Substitutions at the interface of a nanobody and an archaeal oxidoreductase

The starting design is a nanobody (VHH) modelled against a mostly helical surface of a pyridine nucleotide-disulfide oxidoreductase from a Thermoplasmata archaeon. All structures and binding effects described here are computed, and none has been measured.

Target sequence: MVVEKKEAISIIVYDNHFDKLMMPMIVAQGALAMGWEVNIFYTFFGLQGLMRKRNPKLPGMFRFFTGMIQKKMAKQKVMSYKEFMRSNIEMGAHIWACNMSMEMMGWKKKDMFEGVKVAGVAKYLDMSADASINLAFG

Starting nanobody: QVQLQESGGGLVQAGGSLRLSCVASGRTSDILSFVWFRQAPGKERKFVAAILPFFDLYAESVKGRFTISRDNAKNTVHLQMNSLKPEDTAVYYCHSIVRLGKEQYWGKGTQVTVSS

In silico complex, binder last:
Amino acid sequence: MVVEKKEAISIIVYDNHFDKLMMPMIVAQGALAMGWEVNIFYTFFGLQGLMRKRNPKLPGMFRFFTGMIQKKMAKQKVMSYKEFMRSNIEMGAHIWACNMSMEMMGWKKKDMFEGVKVAGVAKYLDMSADASINLAFG
Amino acid sequence: QVQLQESGGGLVQAGGSLRLSCVASGRTSDILSFVWFRQAPGKERKFVAAILPFFDLYAESVKGRFTISRDNAKNTVHLQMNSLKPEDTAVYYCHSIVRLGKEQYWGKGTQVTVSS
Repeated sequence: MVVEKKEAISIIVYDNHFDKLMMPMIVAQGALAMGWEVNIFYTFFGLQGLMRKRNPKLPGMFRFFTGMIQKKMAKQKVMSYKEFMRSNIEMGAHIWACNMSMEMMGWKKKDMFEGVKVAGVAKYLDMSADASINLAFG
Repeated sequence: QVQLQESGGGLVQAGGSLRLSCVASGRTSDILSFVWFRQAPGKERKFVAAILPFFDLYAESVKGRFTISRDNAKNTVHLQMNSLKPEDTAVYYCHSIVRLGKEQYWGKGTQVTVSS
């Protein structure tokens, strides 16, 4: 029995470091340009990437810089990620927040980017079962 | 509603150049990106190049030879095609991605023919 794959990418994100949050944004935007359906499921620590007022974790090297330079570099990277997220949502990417992780963290949909949807692991499995590309960032 | 019109196709010798244009009209403020696709006879439509909000993207087969650019003042996107090869022969379609994602707009296409 052969299940036909559809032109879709399914991504799970469970890490809140900048590189683990940014790469899905780049991949998603490329996939959208190619006409693919994009589904990204955020769970555990990755859920922090959906919060409008929280910031991705920066690489440890930035912790050795002090003063104005460090703050400016960190703000630029955070703003780039949030703009990327909003852009992908506008372009039709489906962004899913894990309901169990939201309950564990005490985070609510109203504090997340506009357009984020809530679902559980069953939705992630459904979107992954016939997707042509499956990626994990964590 | 958005309408797209391609132009600039034609017959060219291998190694030559063409510049395609795609003019957008209608609700152009809703356009988030422009994409070029091409379709050779008897083959499926394939991605060529895109202008996206944060980067440009090229198919590997055209990288270094084709350049996509946008003139926002004229609601026009261009595809500069250099070092053309016979395998670039196709109908080239302009495609736009609009806000809220599900409606996608296509031009009627412009023929590019590259002779040996």

Residues are numbered sequentially along each chain, not by an antibody scheme. In the binder's CDR2, L52, P53, F54, F55 and L57 cover target I26, Q29, G30 and A33 in one helical stretch and E83, F84, S87 and M91 in another. Binder L32 in CDR1 and I97 in CDR3 also rest on target M91, while binder R99 and the backbone of L100 make polar contacts with target E90. Binder V35 meets target A33, and framework residues F37 and F47 lie against target M34. Each round modifies the parent sequence, meaning the best design so far.

1. Together, F55L in CDR2 and I97M and R99W in CDR3 are predicted to destabilize the complex strongly. In the parent, F55 lies against target I26, Q29 and F84, I97 touches target M91, and R99 forms a salt bridge with target E90. The variant cannot be placed reliably, so its contacts are unknown. Losing the aromatic ring, the branched side chain or the positive charge could each contribute.

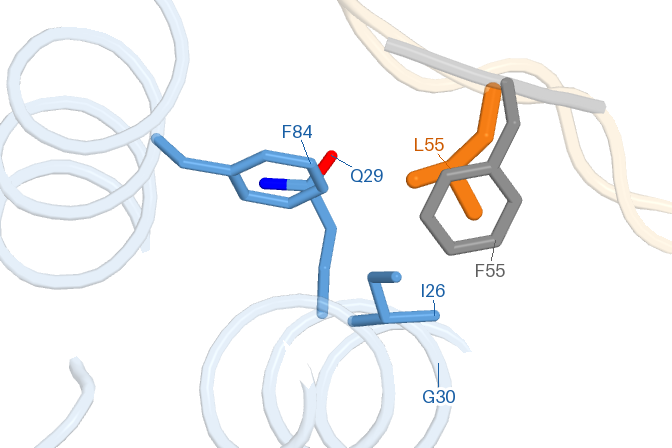
F55L, laid onto the parent's pose, near target I26, Q29, G30 and F84, with the old side chain gray, the new one orange and target residues blue. In every panel, a dashed line is a polar contact in that particular model; the discussion ignores those that don't recur across predictions.

2. P53T alone, in CDR2, is predicted to cause a large destabilization. The proline sits against target Q29 and M91, whereas the threonine variant has no well-defined binding position. Proline restricts the backbone and presents a nonpolar ring, so a more flexible, polar residue may cost both loop shape and packing.

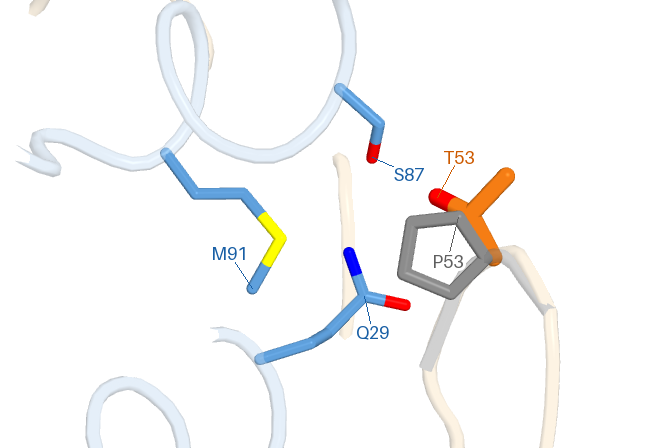
P53T, laid onto the parent's pose, beside target Q29, S87 and M91.

3. The CDR3 pair K102G and Q104R is predicted to stabilize the complex. Neither original residue makes a steady contact. R104 now hydrogen-bonds to the backbone of target L32, and G102 grazes target E90, M91 and G92, although binder L100 loses its backbone hydrogen bond to target E90. Arginine's reach and glycine's small size may both help, but their effects are not separated. This variant becomes the parent sequence.

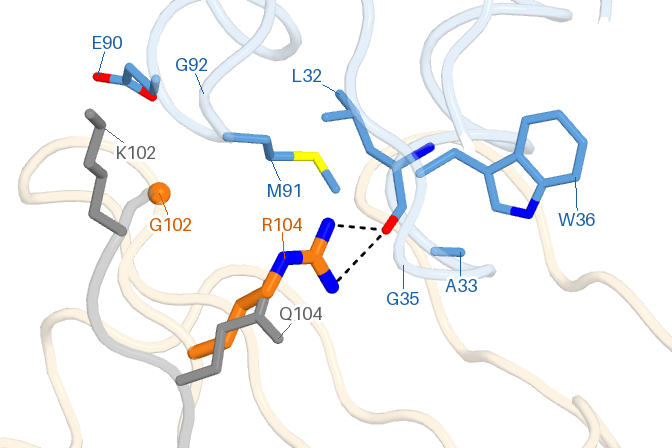
Q104R and K102G with target L32, A33, G35, W36, E90, M91 and G92.

4. With L52F in CDR2, the complex is predicted to be far less stable. Leucine fits against target Q29 and A33, and no dependable arrangement emerges for the phenylalanine variant. Both side chains are hydrophobic, which suggests a problem of shape: a broad, rigid ring may not fit so close to the helix.

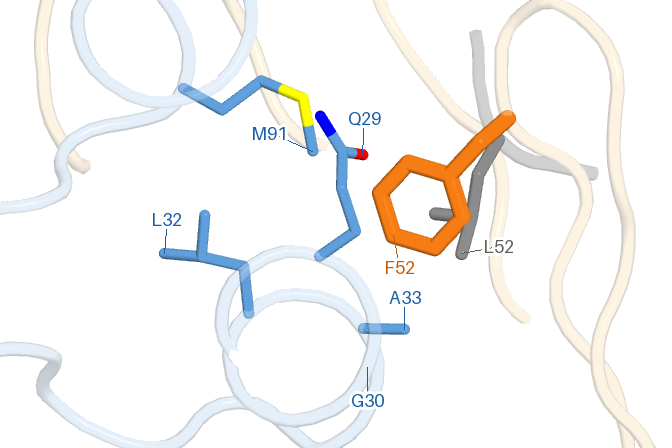
L52F among target Q29, G30, L32, A33 and M91.

5. Combining L32V and S33G in CDR1 with L52M is predicted to destabilize the complex severely. The shorter V32 keeps target M91 but no longer reaches E90, and G33 loses serine's faint contact with target M91. M52 retains target Q29 and A33 and adds M91. Thinner packing and a looser CDR1 could explain the result, although the methionine may also be responsible.

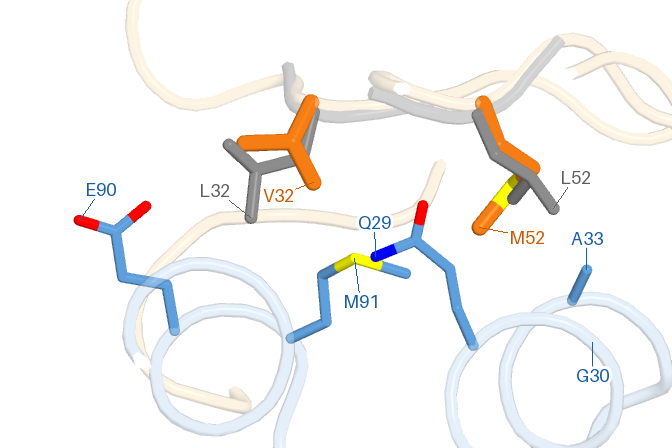
Binder L52M and L32V with target Q29, G30, A33, E90 and M91.

6. The single substitution F55W is predicted to stabilize the complex. Tryptophan keeps the packing against target I26 and F84 and forms a hydrogen bond to target Q29, which phenylalanine only rested on. Nearby, binder P53 gains contact with target S87, while binder F54 gives up its backbone hydrogen bond to target Q29. The indole probably suits this partly polar patch because it combines a hydrophobic face with an NH donor. W55 is carried forward.

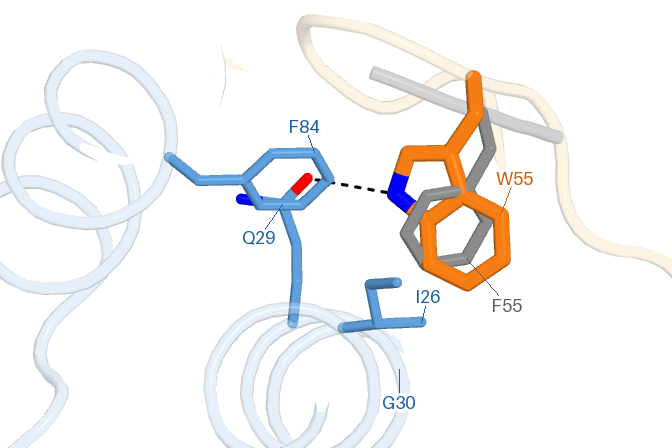
F55W beside target I26, Q29, G30 and F84.

7. This round introduces L32K, L57Y and L100Y, and a large destabilization is predicted. In the parent, binder L32 lies on target E90 and M91, L57 covers target G30, and L100 only brushes target E90. The variant's placement is too uncertain to describe. Lysine may put a charge against the methionine, or tyrosine may crowd the helix at the glycine, but neither idea is tested alone.

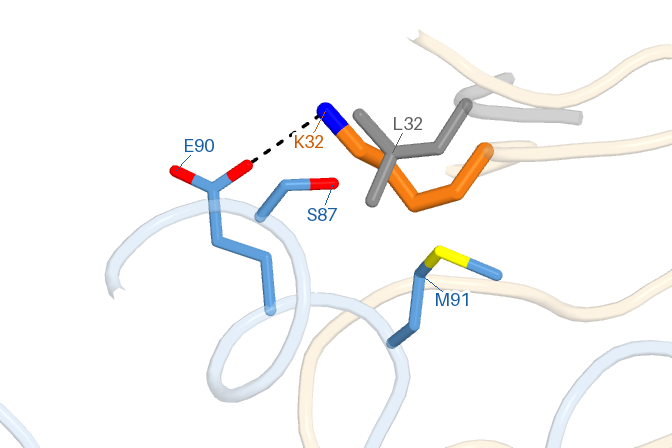
Binder L32K near target S87, E90 and M91.

8. L52F paired with R104Y is predicted to destabilize the complex greatly. The substitutions replace the leucine on target Q29 and A33 and the arginine that bonds to the backbone of target L32, and the model finds no convincing binding mode. Since L52F alone is similarly damaging in round 4, this result says little about tyrosine at position 104.

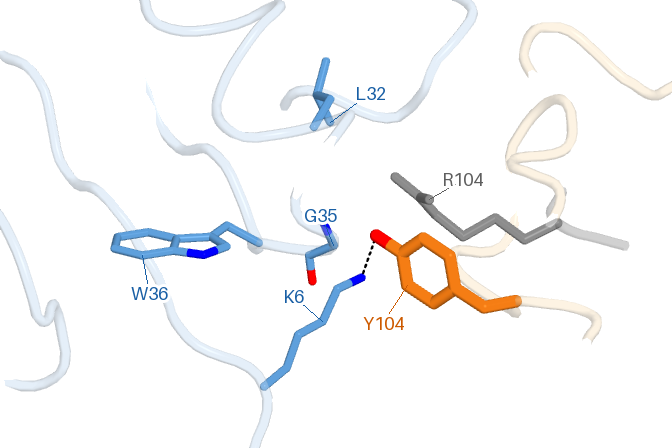
R104Y with target K6, L32, G35 and W36.

9. For F54K with G102Y, the prediction is a much less stable complex. K54 touches target M79 in place of the patch formed by E83, F84 and S87, and binder P53 also loses target S87. Y102 rests on target G92 but lacks the backbone hydrogen bond to target E90 that G102 makes in the current parent. New contacts from binder W55, L100 and R104 do not compensate. Uncovering the patch and restricting the CDR3 backbone are both plausible causes.

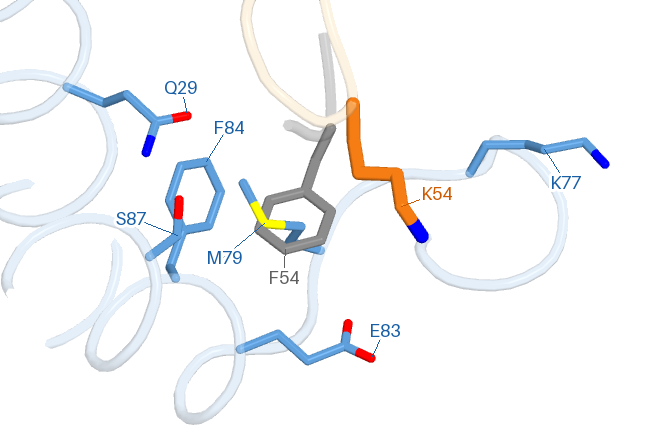
F54K with target Q29, K77, M79, E83, F84 and S87.

10. F54W and R104F are together predicted to destabilize the complex strongly. W54 keeps target E83 and F84 but not S87, and F104 merely skims target K6, having no side-chain donor for the backbone of target L32. Binder F47 and P53 lose target A33 and S87, respectively. These losses appear to outweigh a restored backbone bond from binder L100 to target E90 and the separation of binder E44 from the like-charged target E7.

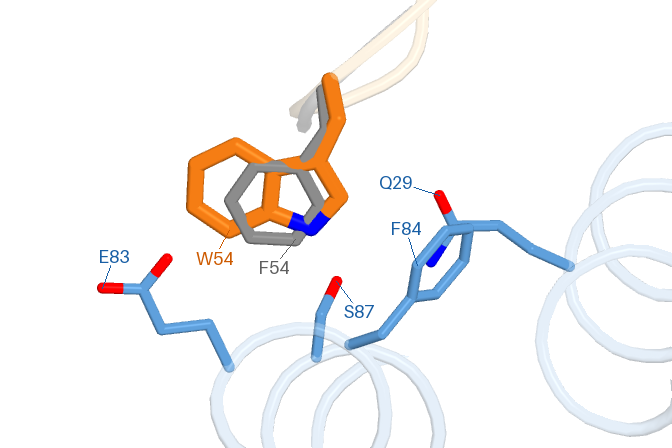
F54W beside target Q29, E83, F84 and S87.

11. Making F54L alongside G102P is predicted to destabilize the complex. Of target E83, F84 and S87, the leucine retains only F84. P102 has no steady contact, and the backbone hydrogen bond to target E90 passes from binder position 102 to L100. Proline lacks a backbone NH and cannot adopt many of glycine's conformations, but this round alone cannot assign the loss to either substitution.

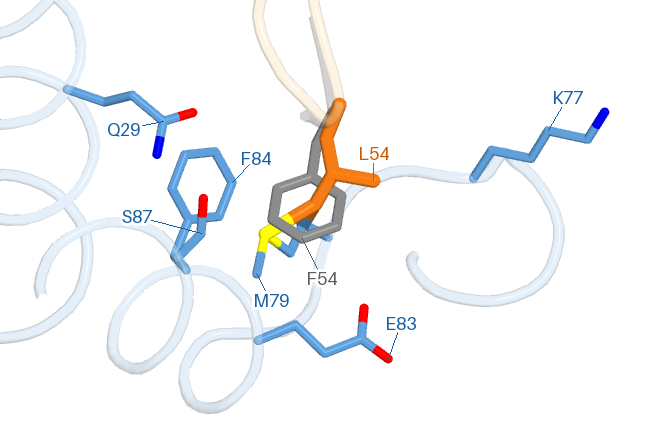
F54L with target Q29, K77, M79, E83, F84 and S87.

12. On its own, I97L is predicted to make the complex less stable. Isoleucine packs against target M91, whereas leucine makes only glancing contact with target L32 and M91. The effect extends to CDR2, where P53 loses target S87 and W55 loses target F84. Since the side chains are isomers, the position of the branch seems to matter for how the nanobody sits.

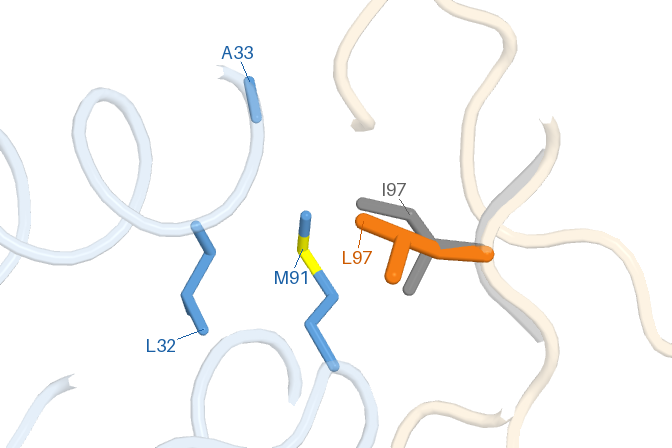
I97L near target L32, A33 and M91.

13. L32I, S33A and L100N in combination are predicted to stabilize the complex. Binder I32 keeps target E90 and M91 and adds S87, while binder A33, like the serine before it, scarcely meets target M91. N100 forms a backbone-to-backbone hydrogen bond with target E90, which the parent's L100 only brushes. Because that bond uses the main chain, asparagine may act through loop conformation. No single substitution can be credited, and all three enter the parent sequence.

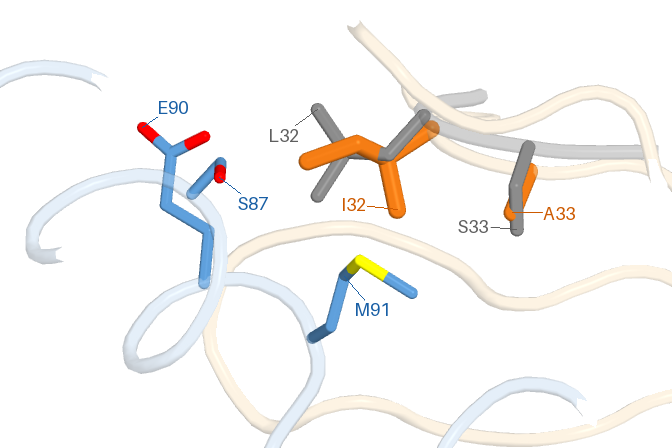
Binder L32I and S33A with target S87, E90 and M91.

14. The set I32L, P53V and R99K is predicted to destabilize the complex. Binder L32 loses target S87. V53 keeps target S87 and gains a backbone hydrogen bond to target Q29, but gives up proline's packing on Q29 and M91. K99 still touches target E90 without arginine's salt bridge, so conserving a charge need not conserve an interaction. A new backbone bond from binder G101 to target E90 apparently does not offset these losses.

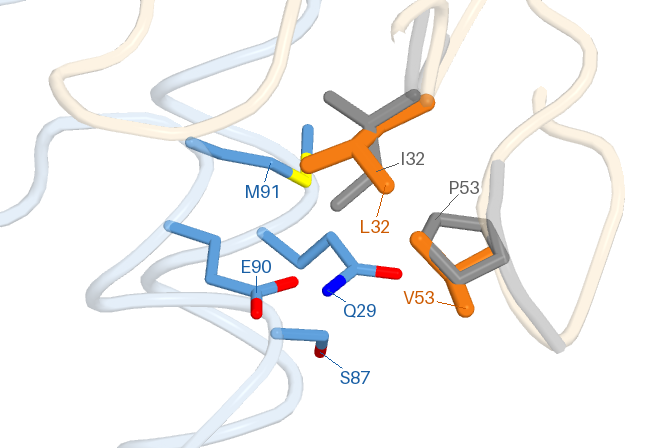
I32L and P53V among target Q29, S87, E90 and M91.

15. F54Y is predicted to leave the stability of the complex essentially unchanged. Tyrosine stays on target E83 and F84 but loses S87, and binder P53 no longer rests on target Q29. The ring seems to preserve the packing that matters, with no evident benefit from the hydroxyl. The parent sequence keeps F54.

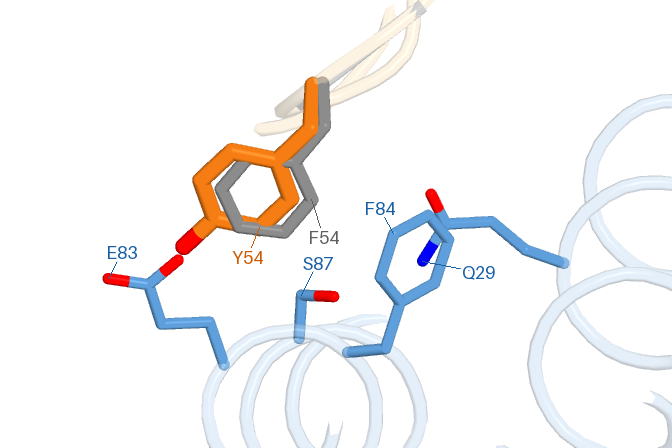
F54Y beside target Q29, E83, F84 and S87.

16. When I32V, A33Y and I97Y are made in the binder, the complex is predicted to be sharply destabilized. All three parent residues border target M91, the alanine only lightly, and I32 also reaches target S87 and E90. The variant has no trustworthy bound structure. Two tyrosines may overfill the space around the methionine, and valine may cover too little of it.

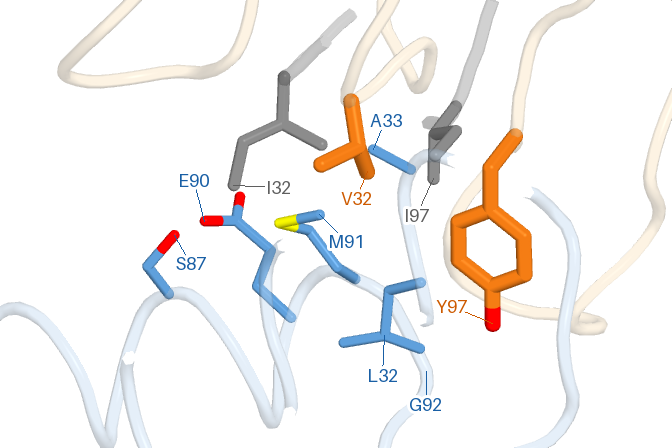
I32V and I97Y with target L32, A33, S87, E90, M91 and G92.

17. F54L, now made alone, is predicted to have little effect on stability. Leucine contacts target E83 and F84 but not S87, and binder P53 loses target Q29, just as with tyrosine. An aromatic ring therefore seems unnecessary here. This points to G102P as the likelier cause of the loss in round 11, although the parents differ. F54 is retained.

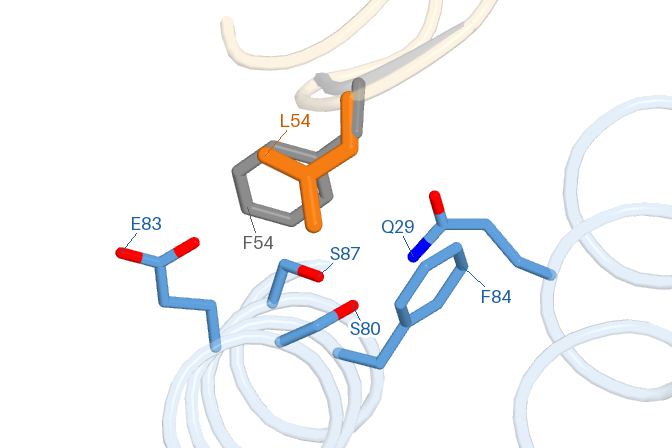
F54L with target Q29, S80, E83, F84 and S87.

The best design overall comes from round 13 and carries L32I, S33A, F55W, L100N, K102G and Q104R. Its interface is modelled with confidence, and its complex is predicted to be far more stable than the starting one.

Final nanobody: QVQLQESGGGLVQAGGSLRLSCVASGRTSDIIAFVWFRQAPGKERKFVAAILPFWDLYAESVKGRFTISRDNAKNTVHLQMNSLKPEDTAVYYCHSIVRNGGERYWGKGTQVTVSS

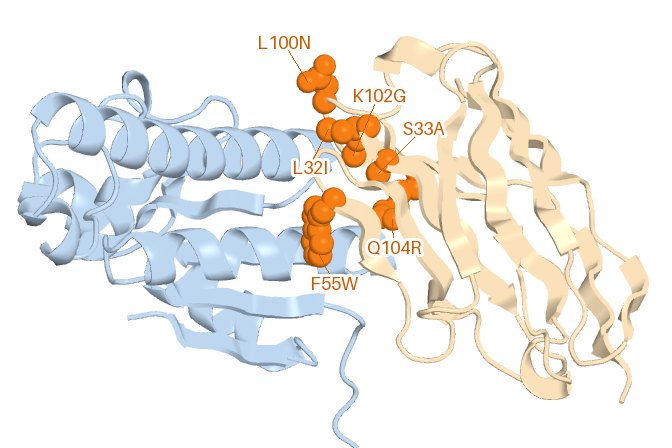
The whole final complex, with the target pale blue, the binder pale orange and side chains that differ from the start as orange spheres.

Against this target, the predictions favor a closely fitted hydrophobic surface around target Q29, F84 and M91. Single substitutions give the clearest guidance for the binder: leucine over phenylalanine at 52, proline over threonine at 53, tryptophan over phenylalanine at 55, and isoleucine over leucine at 97. Position 54 is more tolerant, with phenylalanine, tyrosine and leucine all covering target E83 and F84. Isoleucine at 32 is favored, though only as part of a group. Binder L57 on target G30, and F37 and F47 on target M34, complete the packing but are not tested individually.

Around this surface, the predictions favor polar contacts from CDR3. Binder R99 pairs with target E90, N100 and G102 bond to its backbone, and R104 reaches the backbone of target L32. The support for these choices comes from combined substitutions. The predictions argue against a bulky ring at binder position 52 and, less directly, against large rings at 33 and 97, lysine at 32 or 54, proline or tyrosine at 102, and aromatic replacements for R104.